# Substitutions in a minibinder against a Bacillaceae kinase

The target is a serine/threonine-protein kinase from Bacillaceae.

Target sequence: MEDFKSICVTEGIKKVDVIKNPTSFPLIGKGAQGAVFKISSDKCVKICAKPEFAAKEGNVLKIAQESPAIPRLYEVGHNYIIMEYLEGPTLFQYLESGGSYPKN

Starting binder, the first template: NEEKNILAQMIEIILALFKALNPDDEEVQEDADDFMDDVRDIAENNDDEEAIEKIKKEAKKFYEKYDLDDKGLKAIRVQSEDGEELTIVSLIQ

Here is the predicted structure of the unmutated complex.
Amino acid sequence: MEDFKSICVTEGIKKVDVIKNPTSFPLIGKGAQGAVFKISSDKCVKICAKPEFAAKEGNVLKIAQESPAIPRLYEVGHNYIIMEYLEGPTLFQYLESGGSYPKN
Amino acid sequence: NEEKNILAQMIEIILALFKALNPDDEEVQEDADDFMDDVRDIAENNDDEEAIEKIKKEAKKFYEKYDLDDKGLKAIRVQSEDGEELTIVSLIQ
């Protein structure tokens, strides 16, 4: 999992910009504070534009780990968070499908 | 009935997470609280099928306002009373 530290992310206007990704890890999502890359079948990494974003979100995830609904938190680094990668519809996709989504 | 409960549970978890990530944003706090109150009122005052549709409309408004579509991935697992798991990938920030 060492190669993801070479990924560079900066703040953008509404979403971060991925300046470079020399890894084979695919980008799976971007937000205002970071970008998420799939690093294995069951793990993803969020690379945050600023260290305080990783610290803040990491703290929230640590507190929330008591809930079975929250993805497993594996590591909070300087500007990154490694967590469980779960596949499924977005809430938006689920809402559009009428609430019946195939499980697997 | 169970489908309504699962939907309400998903929304509650997502709103709680969104609020926790934005503790100093008064608009987020108020909008999230208002939305959760709306979900509860809709669930109490409508047939299950109608309640689901109304909750979906309100959720769509909230998600569009805060751009909470599938960006910045966060997945949640929702468990039915039977122990079934449904994974929802919902992204915030």

All structures and changes in binding described here come from computation, not measurement.

## 1. Positions 64 and 77

What follows from changing binder glutamate 64 to asparagine and arginine 77 to asparagine? Glu64 has no lasting target contact. Arg77 forms a salt bridge with target Glu84, lies against Leu86 and hydrogen-bonds to the backbone from Pro68 to Ile70.

Result: Predicted affinity decreases, and the template stays. The variant cannot be placed reliably on the target. Losing arginine's charge and reach is a plausible cause, though neither substitution is tested alone.

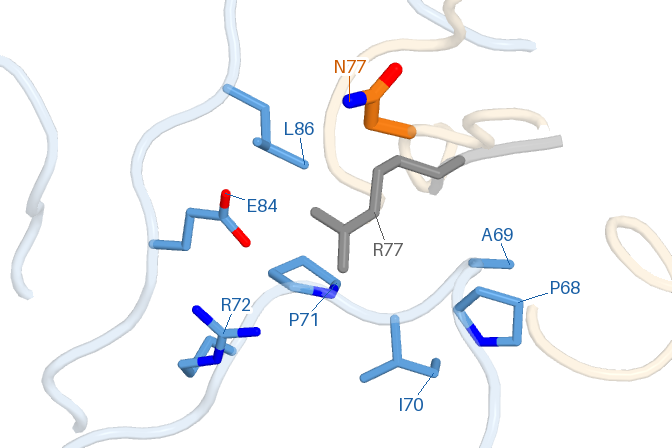
Arginine 77 (old, gray) to asparagine (new, orange), with target residues including Ala69, Glu84 and Leu86 in blue. The close-ups each come from a single predicted structure, whose polar contacts are dashed; the text counts only contacts that most of the models share.

## 2. Positions 77 and 90

Suppose binder arginine 77, the partner of target Glu84, changes to phenylalanine, and serine 90, which has no regular partner, to alanine. How does the variant fare?

Result: It is a poorer predicted binder and is set aside. Its binding geometry is uncertain, but an aromatic ring cannot supply the salt bridge, which may matter.

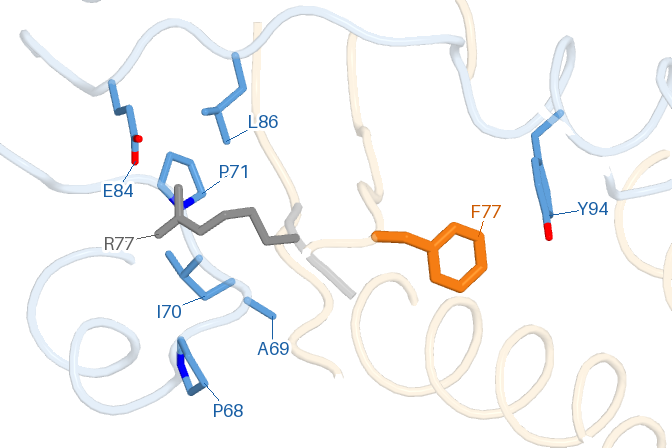
Arginine 77 to phenylalanine, overlaid on the template's pose near target Ala69, Glu84 and Leu86.

## 3. Position 74

Binder Lys74, in a loop, pairs with target Glu57 but also lies near the target's positive Lys46. What does changing lysine 74 to leucine do?

Result: Predicted affinity increases, making this the template. Leu74 rests against target Leu61 and Pro71. Nonpolar contact and relief from charge repulsion probably outweigh the lost salt bridge.

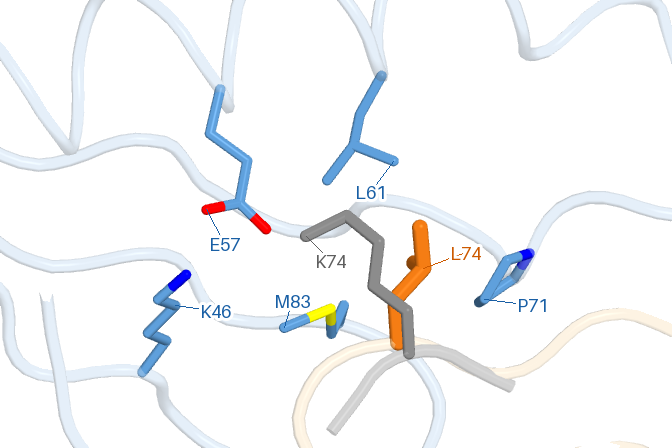
Lysine 74 to leucine, with target Lys46, Glu57, Leu61 and Pro71.

## 4. Positions 60 and 69

What if binder lysine 60 changes to valine and aspartate 69 to isoleucine? Both original residues touch target Phe92, and the lysine, in helix 3, also pairs with target Glu96.

Result: The pair is expected to hurt and is dropped. Ile69 keeps the contact with target Phe92, while Val60 hardly reaches it and forms no salt bridge. Valine may simply be too short.

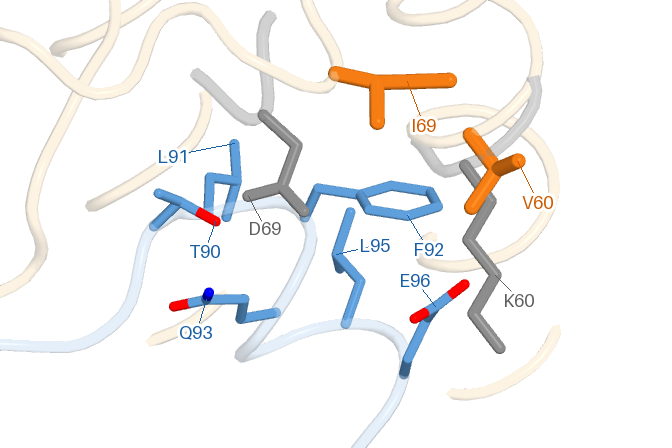
Lysine 60 to valine and aspartate 69 to isoleucine, around target Phe92, Leu95 and Glu96.

## 5. Positions 13 and 14

In binder helix 1, Ile13 meets target Ala69 and Ile14 meets target Leu91. What comes of changing isoleucine 13 to phenylalanine and isoleucine 14 to tyrosine?

Result: This is predicted to be severely damaging, so the template stands. No dependable arrangement of the complex emerges. One or both rings may be too bulky for the space around this helix.

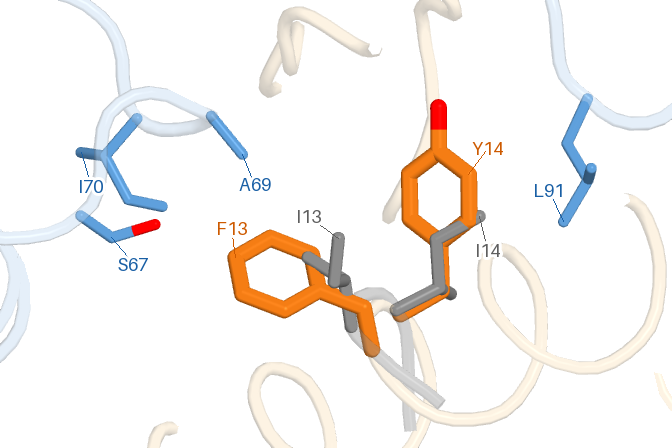
Isoleucine 13 to phenylalanine and isoleucine 14 to tyrosine, near target Ala69, Ile70 and Leu91.

## 6. Positions 56 and 75

How does the binder respond to changing lysine 56 to arginine and alanine 75 to glycine? The lysine touches target Leu95 from helix 3, and the alanine touches target Leu86 from strand 1.

Result: The variant is a better predicted binder and becomes the template. Arg56 keeps its predecessor's contact, while Gly75 only grazes the target. Helix 1 gains contacts with target Leu91, Leu95 and Gly99, suggesting closer seating, though either substitution could be responsible.

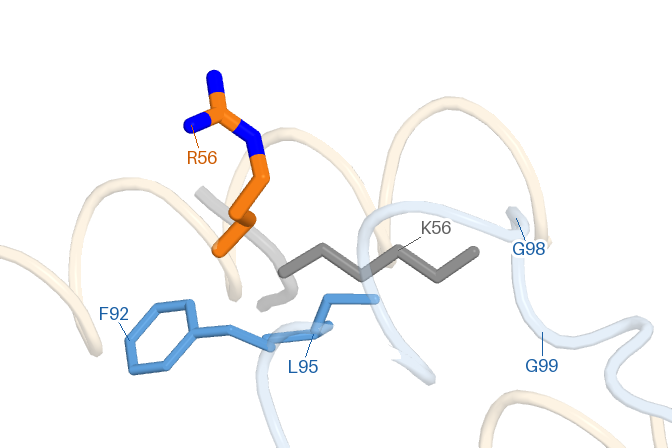
Lysine 56 to arginine, beside target Phe92 and Leu95.

## 7. Positions 10 and 91

Binder Met10 lies against target Leu91 and Tyr94, while the binder's own Leu91 just brushes target Lys46. What is the effect of methionine 10 to phenylalanine with leucine 91 to phenylalanine?

Result: Together they are predicted to stabilize the complex, and both carry forward. Phe10 still meets target Leu91, and Phe91 covers target Lys30 and Gly31. A flat ring may suit the exposed backbone at glycine, offsetting contacts lost by binder Ile11, Ile13 and Ile14.

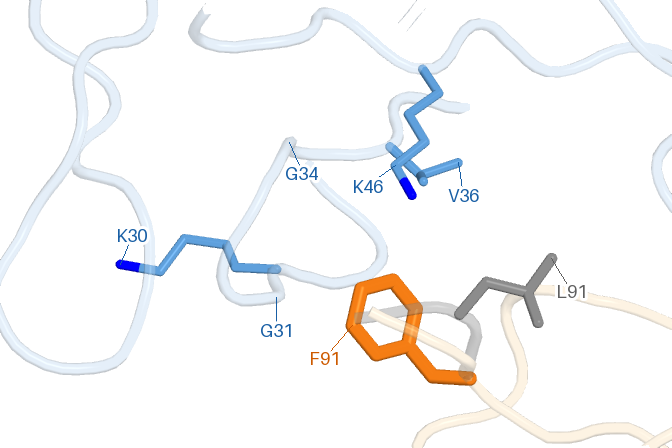
Leucine 91 to phenylalanine near target Lys30 and Gly31, with the earlier binder overlaid on the new pose.

## 8. Positions 7 and 75

Consider changing binder leucine 7 to glutamate and glycine 75 to serine. Leu7 sits against target Tyr94 and Leu95, and Gly75 skims target Ala69, Pro71 and Leu86. Which way does the prediction move?

Result: Predicted affinity decreases sharply, and neither substitution is kept. Ser75 hydrogen-bonds to the backbone of target Leu86, while Glu7 keeps leucine's neighbors. The likely cost is placing a charge against that hydrophobic surface, although serine may contribute.

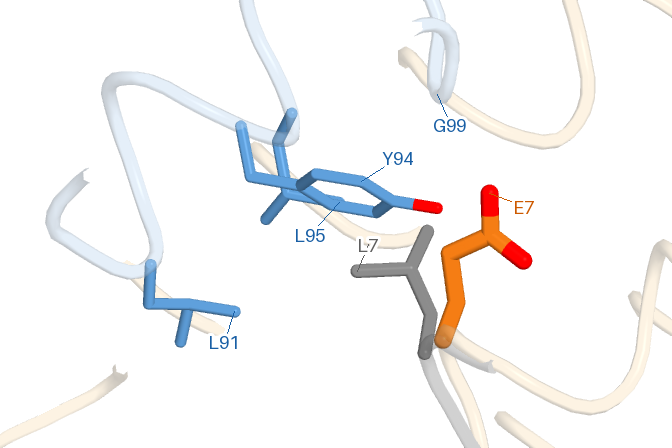
Leucine 7 to glutamate, facing target Tyr94 and Leu95.

## 9. Position 76

Binder Ile76, in strand 1, makes only glancing contact with target Ala69, Ile70 and Pro71. Does changing isoleucine 76 to glutamine matter?

Result: It is expected to hurt greatly, and the template remains. The variant has no trustworthy placement, and the faint original contacts do not explain the loss. Isoleucine, hydrophobic and well suited to strands, may support the binder's own fold.

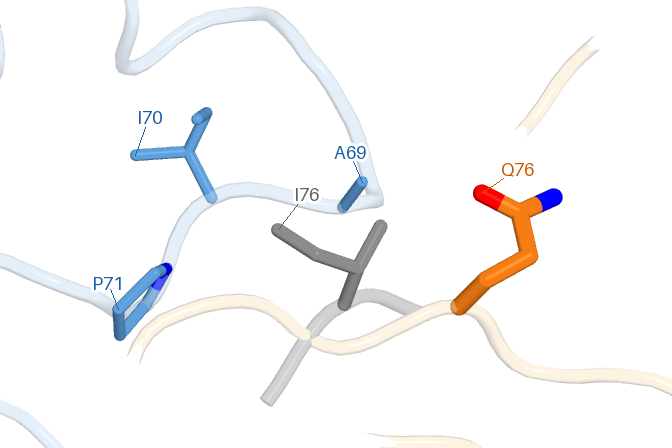
Isoleucine 76 to glutamine, beside target Ala69, Ile70 and Pro71.

## 10. Positions 52 and 77

What happens on changing binder isoleucine 52 to phenylalanine and arginine 77 to lysine? Ile52 touches target Leu95 and Gly98, and Arg77 still pairs with target Glu84.

Result: The pair is predicted to be tolerated, with no clear gain, so the template is unchanged. Phe52 also reaches target Tyr94 and Gly99, while binder Phe91 loses contacts. Lys77 preserves the salt bridge, supporting the idea that asparagine and phenylalanine lack a useful charge here.

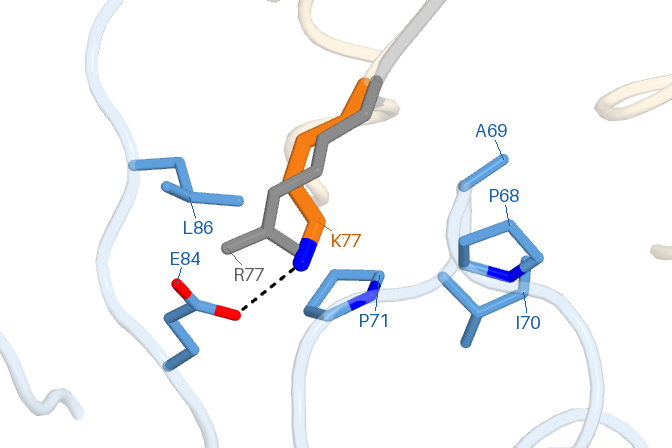
Arginine 77 to lysine, with target Ala69, Glu84 and Leu86.

## 11. Positions 76 and 82

Binder Ile76 scarcely meets the target, and Asp82, in a loop, has no persistent contact. What if isoleucine 76 to glutamine comes with aspartate 82 to leucine?

Result: This is a far poorer predicted binder and is discarded. The binder shifts, losing contacts with target Phe92, Tyr94 and Leu95, and neither new residue engages firmly. The shift again suggests a structural role for Ile76.

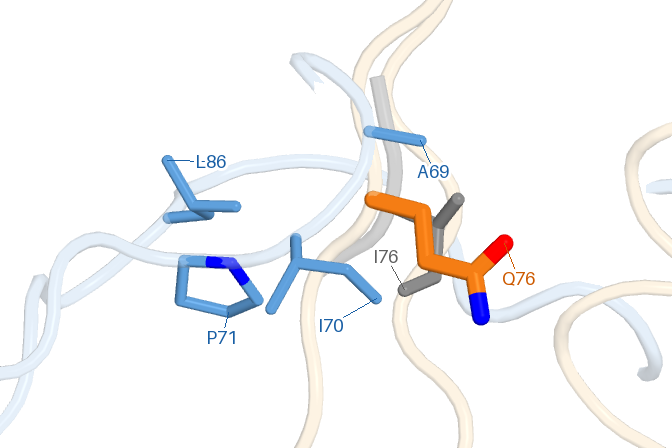
Isoleucine 76 to glutamine, near target Ala69, Pro71 and Leu86.

## 12. Positions 23 and 73

In the binder's loops, Pro23 lacks a stable partner, while Leu73 touches target Ile28, Gly29 and Val36. How do proline 23 to aspartate and leucine 73 to tyrosine affect the complex?

Result: The combination is predicted to be advantageous and enters the template. Asp23 forms a salt bridge with target Lys56. Tyr73 lies against target Val36, Lys46 and Met83 and hydrogen-bonds to Glu57. The charge pairing, or tyrosine's fit to a partly polar site, could explain the gain.

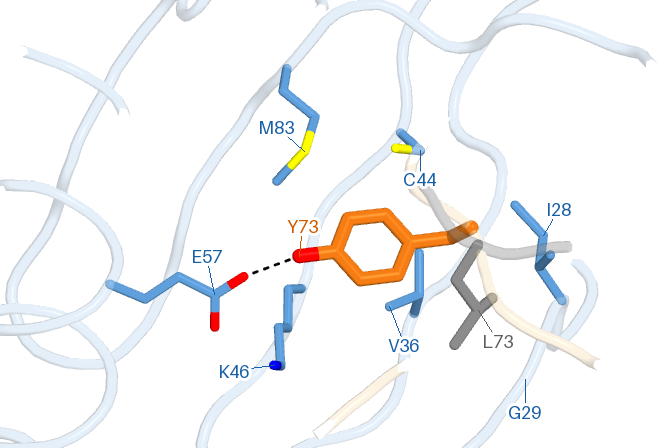
Leucine 73 to tyrosine, among target Val36, Lys46, Glu57 and Met83.

## 13. Positions 59 and 70

What results from changing binder alanine 59 to arginine and aspartate 70 to serine? Ala59 touches target Phe92, and Asp70 hydrogen-bonds to target Thr90 and the backbone of Leu91 and Phe92.

Result: The pair is predicted to destabilize the complex strongly and is rejected. Arg59 meets target Leu91, while Ser70 makes a backbone hydrogen bond with target Ala32. Aspartate probably caps the start of the target helix, where negative charge is favorable. Arginine's bulk may add to the loss.

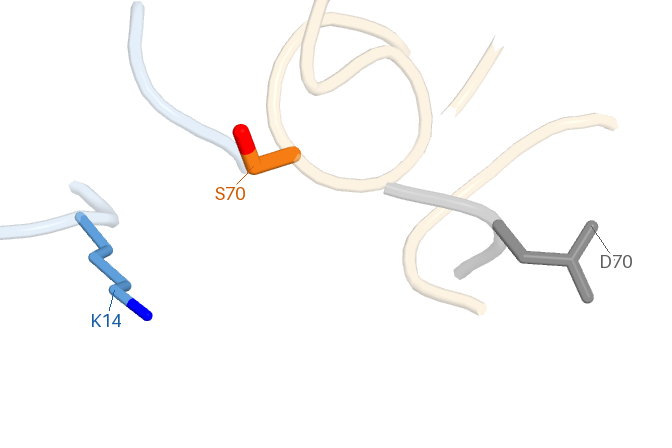
Aspartate 70 to serine near target Lys14, with the earlier binder overlaid on the new pose.

## 14. Positions 56 and 70

Binder Arg56 lies along target Phe92 and Leu95, and Asp70 bonds to the start of that helix. What about arginine 56 to isoleucine with aspartate 70 to serine?

Result: Predicted affinity decreases, leaving the template in place. Ile56 retains only target Leu95, and Ser70 merely brushes target Lys15. Both serine variants lose aspartate's hydrogen bonds, which suggests a shared cause without isolating it.

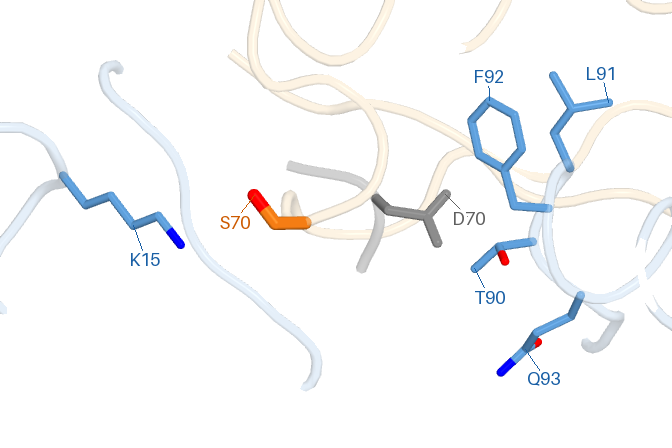
Aspartate 70 to serine, with target Lys15, Thr90, Leu91 and Phe92.

## 15. Positions 6 and 89

Binder Ile6 touches target Tyr94, and Val89, in strand 2, shares backbone hydrogen bonds with target Pro89 and Leu91. What do isoleucine 6 to proline and valine 89 to threonine do?

Result: Predicted affinity is about the same, and the template stays. Pro6 largely withdraws from target Tyr94. Thr89 keeps the backbone pairing and adds a hydrogen bond to target Pro89, its valine-like shape probably preserving the strand.

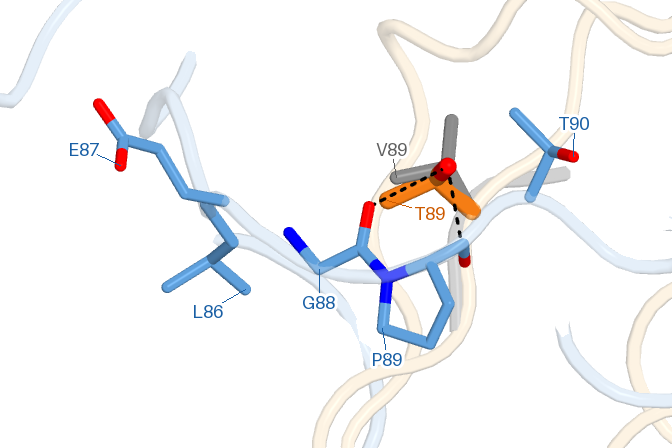
Valine 89 to threonine, alongside target Gly88, Pro89 and Thr90.

## 16. Position 84

The binder's Glu84, in strand 2, rests against target Lys103. What follows from changing glutamate 84 to glycine?

Result: The substitution is predicted to be neutral and is not adopted. Gly84 has little contact with target Lys103 or Asn104, so the original interaction appears to contribute little.

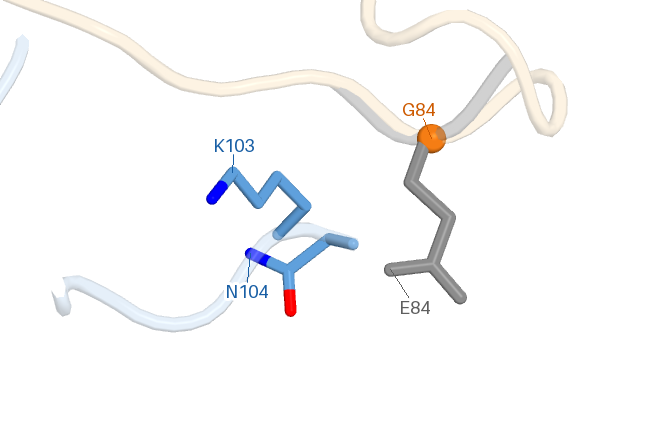
Glutamate 84 to glycine, near target Lys103 and Asn104.

## 17. Position 6

Binder Ile6 contacts target Tyr94 from helix 1. How does isoleucine 6 to phenylalanine compare?

Result: It is expected neither to help nor to hurt, and the template is retained. Phe6 meets target Lys103 instead, perhaps an even trade. Together with the proline variant, this suggests a permissive position.

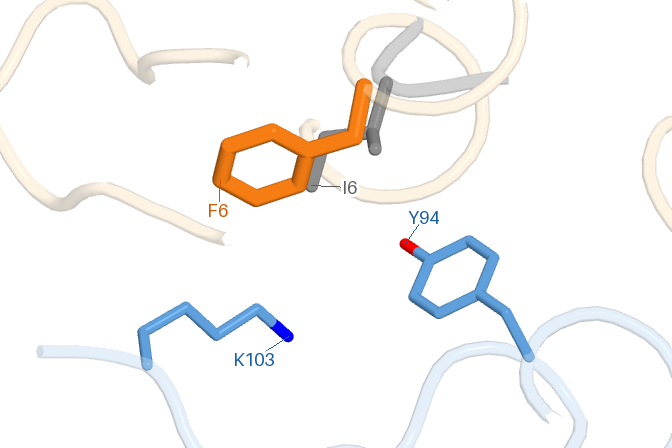
Isoleucine 6 to phenylalanine, with target Tyr94 and Lys103.

## What the predictions favor

The best design combines variants 3, 6, 7 and 12 and is a far better predicted binder than the start, with a confidently modelled interface.

Final sequence: NEEKNILAQFIEIILALFKALNDDDEEVQEDADDFMDDVRDIAENNDDEEAIEKIRKEAKKFYEKYDLDDKGYLGIRVQSEDGEELTIVSFIQ

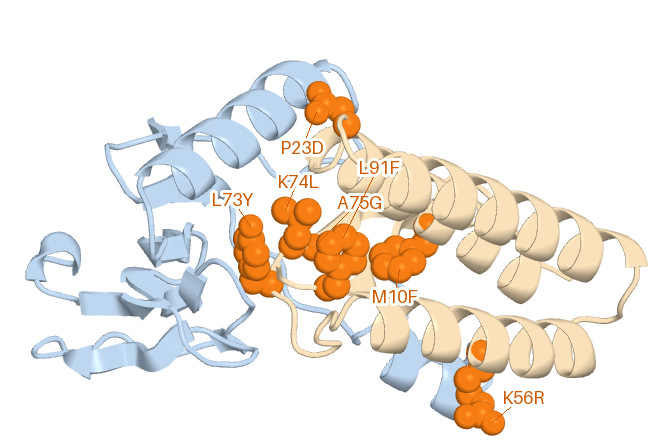
The final complex, with the target pale blue, the binder pale orange and side chains that differ from the start as orange spheres.

The predictions favor covering target Leu91, Phe92, Tyr94 and Leu95 with nonpolar surface, supplied by binder Leu7, Phe10, Ile52, Ala59 and Tyr63 and the long side chains of Arg56 and Lys60. Elsewhere on the binder, they favor leucine at 74 and an isoleucine at 76, the preferences that single substitutions support. Gly75 and Phe91 arrive in favorable pairs, but neither makes firm contact in the final complex.

The favored polar residues have matching partners: binder Asp70 at the start of the target helix, arginine or lysine at 77 for target Glu84, Asp23 for target Lys56, and Tyr73 for target Glu57. Valine or threonine at binder position 89 maintains the backbone pairing.

The predictions argue against glutamine at binder position 76. With less certainty, because the substitutions come in pairs, they also disfavor negative charge at 7, aromatic rings at 13 and 14, arginine at 59, a short side chain at 60, and removing the charge at 70 or 77.